# Reading Edits to a Minibinder for an Archaeal PemK/MazF Toxin

The target is an archaeal PemK/MazF family toxin from a type II toxin-antitoxin system.

Target sequence: MKINYKPNGGGPAKRNPPKQWEVWLADAPFGAEGKKRCPVLVGKRGGMSYAVYEIIPSSLRGGQDVVITDLLRCGLEKPSAVRVRSSASIEMNAFVQKMGDLDQADISKCISAMR

Starting binder: SILDRIAKALDKLFEKYMKKLRKLIKEAKKKGNLKLKNMLKRVEKNFKEAVKDEKEKIKKAKSREEKKEYVDIYAIMVNMLRNIVKRVRRILAQ

In silico complex, binder last:
Amino acid sequence: MKINYKPNGGGPAKRNPPKQWEVWLADAPFGAEGKKRCPVLVGKRGGMSYAVYEIIPSSLRGGQDVVITDLLRCGLEKPSAVRVRSSASIEMNAFVQKMGDLDQADISKCISAMR
Amino acid sequence: SILDRIAKALDKLFEKYMKKLRKLIKEAKKKGNLKLKNMLKRVEKNFKEAVKDEKEKIKKAKSREEKKEYVDIYAIMVNMLRNIVKRVRRILAQ
């Protein structure tokens, strides 16, 4: 595994767009007072915007939250869960940096919990 | 109770993998991989906090069903740490 640290203060070039099931650092409206920069799970794209799902510490999980079992694949450094019932729509320019992606077992659990 | 015995076994496994993680932190530092060393230090802190919180939930659980849920999550956390140790060991062996 390579440790992905990319402080990008320079000029952004074209990059691959976020893809479903990737985990990204993004500016998303999951804060108490609006946007905050946080890890999100990428959902389906709708035109110029993307559905994203909140990633929370596993200690705060409840209900249908899906505990992530492969943290390093996602670029996460603490026990975390996907809150599949907490979603937002954000645009491409709100995505800051790709952190990783979910493994297939966790994807399957998210799909089940979303139904 | 059987859930208490399982939790105690998880405590032993958690300490085992935390010791291995600390050895990997020292190894990363020795090899000059400071980004990996710093990441592992954050993992160490985060897992200590998360496991502490989960163990408090186990202690305060009001039903057998509730306690089992928290013990199951503790087991997942220990397995997460085991997998981190395994993957990092492979990285440092290269």

Every structure and binding outcome here is a computed prediction, not a measurement.

## 1. N46Y

Q: Can the N46Y candidate out-bind the starting design, our first parent?

A: No, it is predicted to fall far short. On binder helix 2, N46 hydrogen-bonds to the backbone of target E77. Tyrosine lies against target K78 and P79 but loses that bond, and binder V43 and M77 lose contacts too. The ring may fit poorly in this parent.

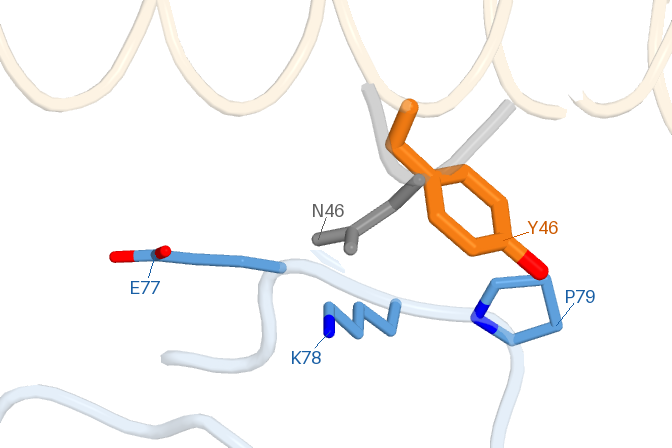
N46Y, with the old side chain gray, the new one orange, and target E77, K78 and P79 blue. In every panel, a dashed line is a polar contact in that particular model; only those that persist from model to model count as bonds in the text.

## 2. M77L

Q: Imagine a candidate differing from the parent only by M77L. How would its affinity compare?

A: Its predicted affinity is lower. Both side chains reach from binder helix 3 to target P79, so the contacts do not explain the drop.

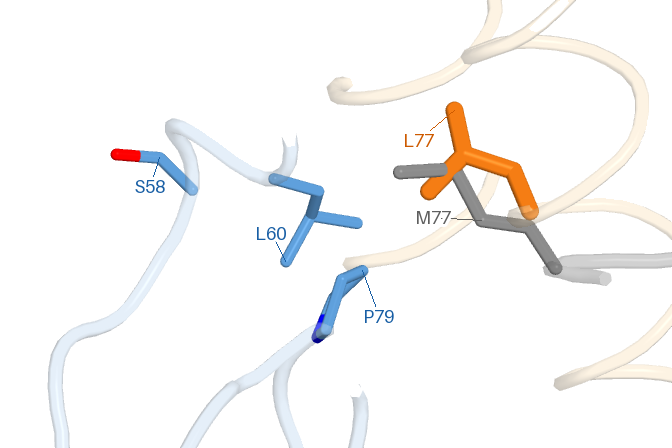
M77L beside target S58, L60 and P79.

## 3. M80I

Q: What does M80I do to affinity?

A: It raises predicted affinity, and this candidate becomes the parent. On helix 3, isoleucine keeps methionine's contacts with target T69 and L71 while giving up P79. A less flexible side chain may cost less to hold in place.

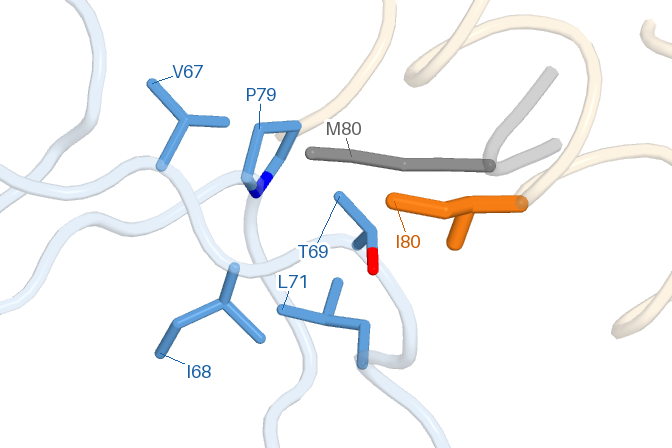
M80I among target V67, I68, T69, L71 and P79.

## 4. R42G

Q: True or false: relative to the parent, R42G would favor binding.

A: False; it strongly disfavors predicted binding. R42, on binder helix 2, forms a salt bridge with target E77, which glycine hardly reaches. Binder I76 also leaves target T69, though binder R87 gains a bridge to target D70. The missing charge is a likely cause, and glycine may also loosen the helix.

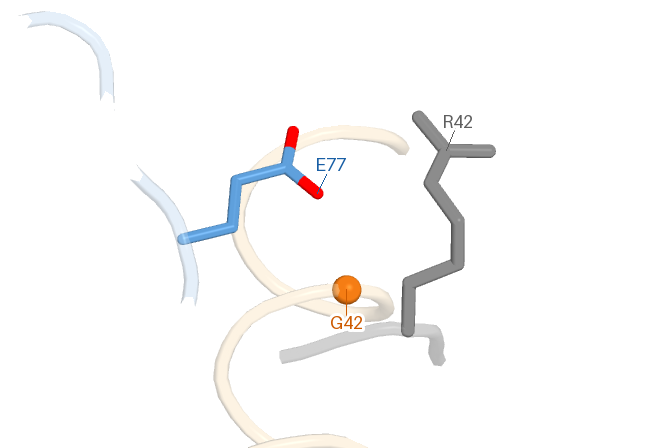
R42G facing target E77.

## 5. Y70E and I80Q

Q: Are Y70E and I80Q together deleterious to binding?

A: No, they are predicted to help, and both carry forward. On helix 3, binder Y70 only grazes target R61, whereas glutamate forms a salt bridge with it. Binder Q80 stays against target L71 and adds hydrogen bonds to the backbone of I68 and T69. Both edits supply polar partners, so neither takes the credit alone.

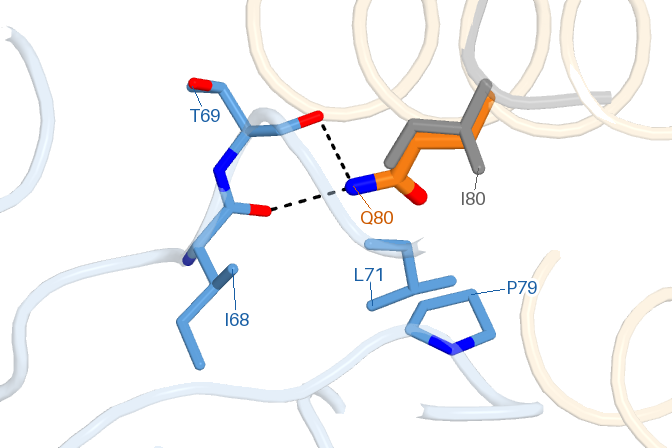
I80Q with target I68, T69, L71 and P79.

## 6. V88A

Q: Can the V88A candidate out-bind the parent?

A: Yes, in the prediction it can, and it becomes the parent. Late in helix 3, valine has no lasting target contact, and alanine just brushes target L72. The binder shifts, however: its R42, F47 and I73 settle against target E77, K78 and S59, respectively. Its D53 and K57 leave target S59, and its E54 loses a salt bridge to target R61. The gain may come from this reseating.

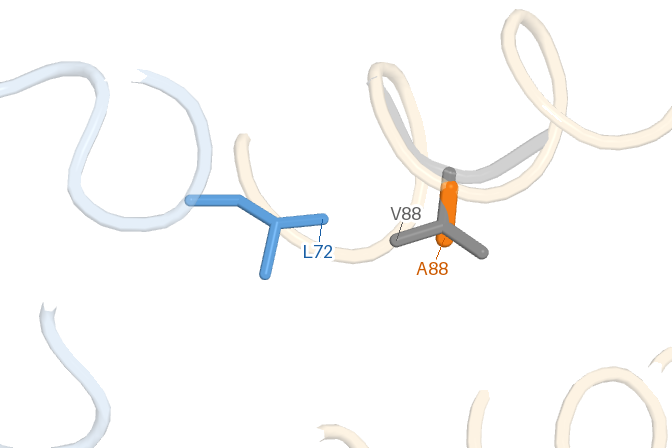
V88A near target L72, with the old binder laid onto the new pose.

## 7. E54I and I84A

Q: Suppose only E54I and I84A separate a candidate from the parent. How would affinity compare?

A: Predicted affinity is comparable, so the parent stays. Binder E54, on helix 2, now only skims target S59, and isoleucine finds no steady partner. On helix 3, A84 keeps target L72 but loses L71. The pair is tolerated, though opposing effects could cancel.

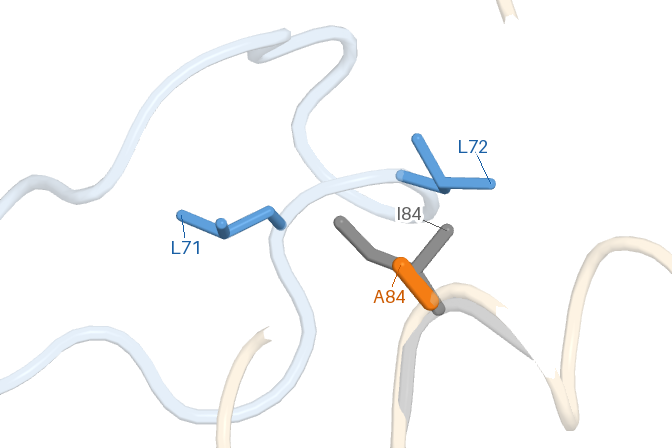
I84A beside target L71 and L72.

## 8. N46Y and E54T

Q: What do N46Y and E54T do to affinity?

A: They leave predicted affinity about unchanged, and neither is kept. Binder Y46 again loses the backbone hydrogen bond, but here rests against target E77 and K78, while binder T54 makes no lasting contact. Given candidate 1, tyrosine's cost seems to depend on its setting, whether the altered parent or the accompanying edit.

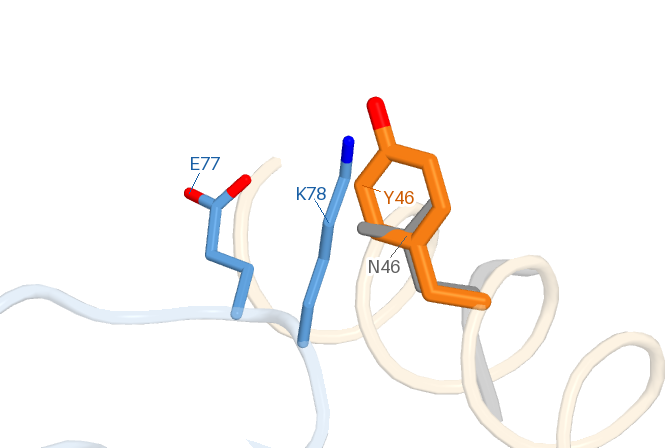
N46Y alongside target E77 and K78.

## 9. M39I

Q: Is M39I deleterious to binding?

A: No, it is predicted to be neutral, and the parent stands. Binder M39, on helix 2, lightly brushes target L72, G75 and E77. Isoleucine sits against E77, but a nonpolar contact with this charged residue may be worth little.

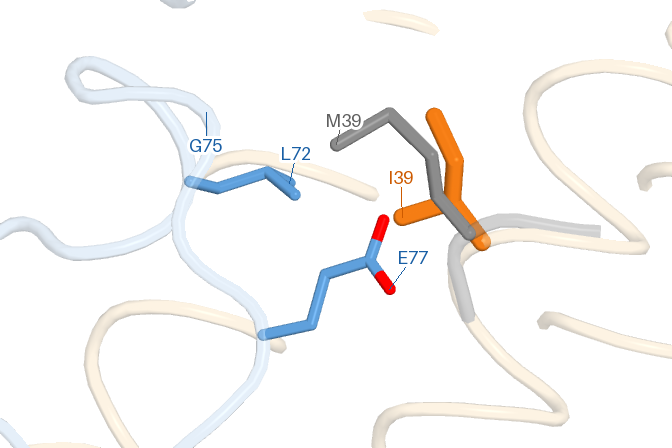
M39I near target L72, G75 and E77.

## 10. M39K

Q: True or false: M39K would favor binding.

A: False; predicted binding is essentially unaffected, and methionine stays. Lysine could in principle pair with target E77, but it only grazes that residue and forms no salt bridge.

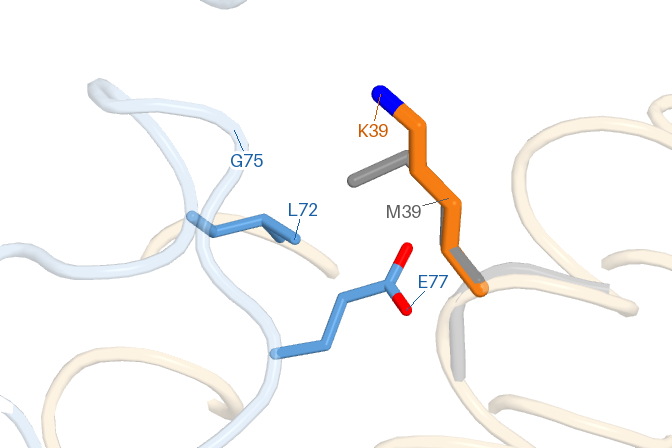
M39K with target L72, G75 and E77.

## 11. M39L and I73L

Q: Can a candidate with M39L and I73L out-bind the parent?

A: No, its predicted binding is far weaker. Binder L39 gains closer contact with target E77, while position 73, on helix 3, trades target S59 for R61. Binder I76 loses target R61, binder M77 loses target S59, and binder Q80 loses its hydrogen bond to target S58. Tolerance at position 39 so far casts suspicion on I73L, but the edit is not tested alone.

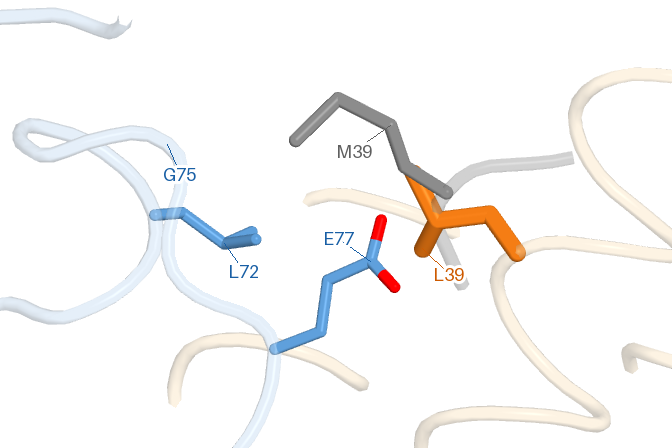
M39L beside target L72, G75 and E77.

## 12. I91V

Q: Picture the parent with just I91V added. How would its affinity compare?

A: Computed affinity is roughly unchanged, and the edit is set aside. Near the end of helix 3, isoleucine scarcely reaches target L72, so the shorter valine probably loses little by dropping that contact.

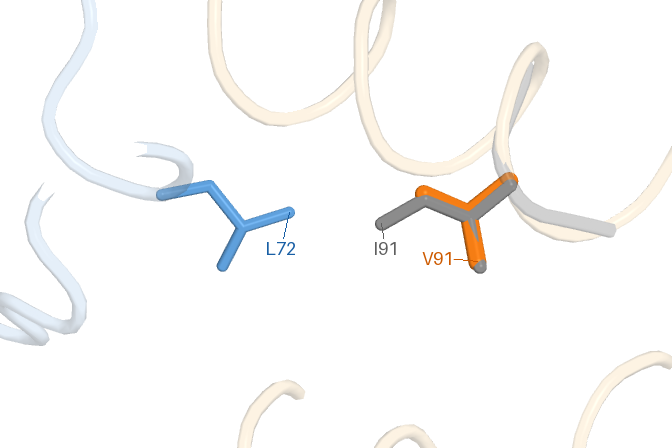
I91V near target L72.

## 13. A9E and M77I

Q: What do A9E and M77I do to affinity?

A: They leave modelled affinity about level, so the parent remains. Position 9, on helix 1, has no steady target contact either way. Binder I77 keeps target P79 but loses S59. Leucine fares worse here in candidate 2, but the different parent and second edit prevent a clean comparison.

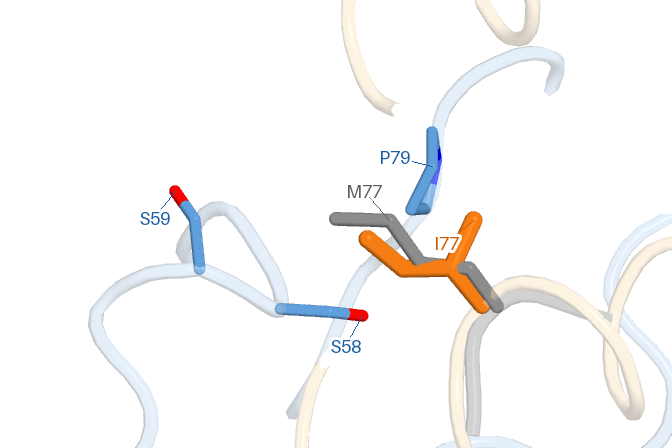
M77I with target S58, S59 and P79.

## 14. M39R

Q: True or false: relative to the parent, M39R would favor binding.

A: False; the prediction is a tie, and the edit is not kept. Where methionine makes glancing contacts, arginine lies against target L72 and E77, hydrogen-bonds to the L72 backbone and forms a salt bridge with E77. The cost of ordering a long side chain and stripping away its water may offset these gains.

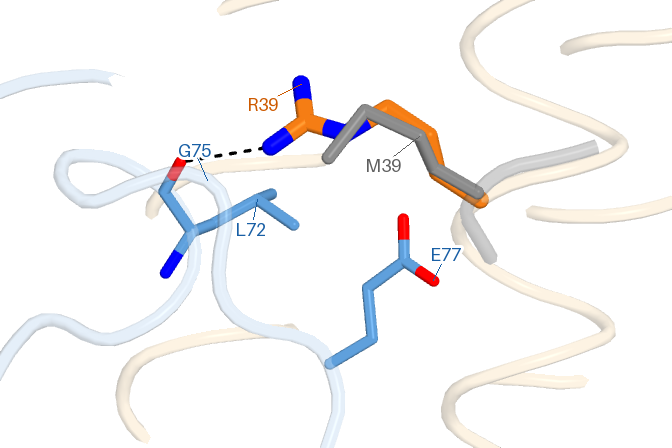
M39R facing target L72, G75 and E77.

## 15. Q80H

Q: Is Q80H deleterious to binding?

A: Yes, it is predicted to be deleterious. Binder Q80 hydrogen-bonds to target S58 and the backbone of I68 and S80. Histidine keeps only the I68 bond, resting against target T69, D70 and L71. The pose also shifts, undoing the packing that binder R42, F47 and I73 gain in candidate 6. A rigid ring probably cannot match the reach of glutamine's amide.

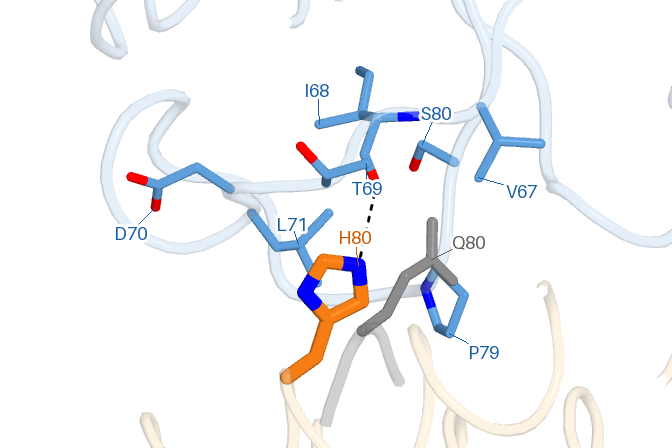
Q80H among target I68, T69, D70, L71 and S80.

## 16. N83V

Q: Can the N83V candidate out-bind the parent?

A: No, it is predicted to tie, and the parent stays. On helix 3, N83 hydrogen-bonds to the backbone of target T69. Valine instead nestles against target T69 and D70, apparently an even exchange.

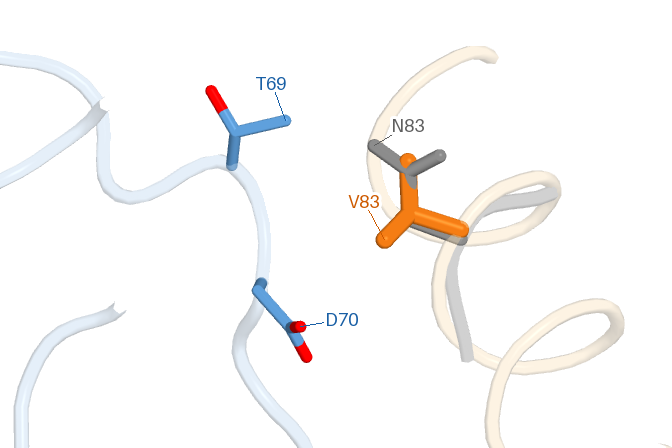
N83V beside target T69 and D70.

## What the target asks of a binder

The best design is candidate 6, which carries Y70E, M80Q and V88A and is predicted to bind far better than the start.

Final binder: SILDRIAKALDKLFEKYMKKLRKLIKEAKKKGNLKLKNMLKRVEKNFKEAVKDEKEKIKKAKSREEKKEEVDIYAIMVNQLRNIVKRARRILAQ

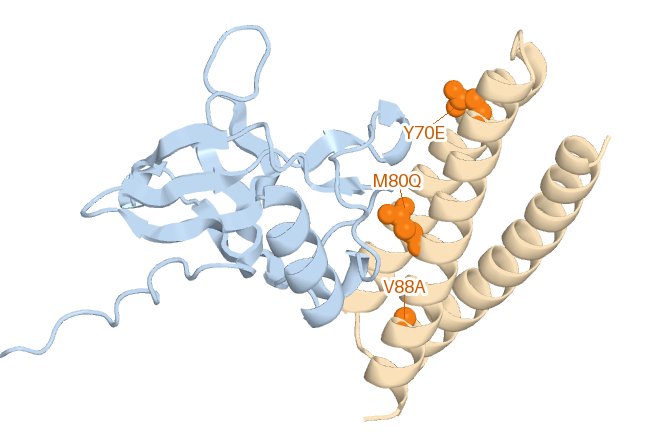
The final complex, with the target pale blue, the binder pale orange, and side chains that differ from the start as orange spheres.

On binder helix 2, the predictions favor a positive R42 paired with target E77, and N46 bonded to that residue's backbone. Nonpolar L40, V43, F47 and A50 cover target L71, L72 and E77 through P79, though no candidate tests them.

On helix 3, they favor glutamine at 80, bonding to the target backbone, together with glutamate at 70, although the latter's salt bridge is not among the final contacts. They also favor a small alanine at 88. Binder I73, I76, M77 and I84 supply nonpolar packing, and binder R87 pairs with target D70.

Binder positions 39, 83 and 91 tolerate the single edits tried, without predicted gain. The predictions argue against glycine at 42, histidine at 80, leucine at 77 and the M39L and I73L pair, and they make tyrosine at 46 a risk that depends on its surroundings.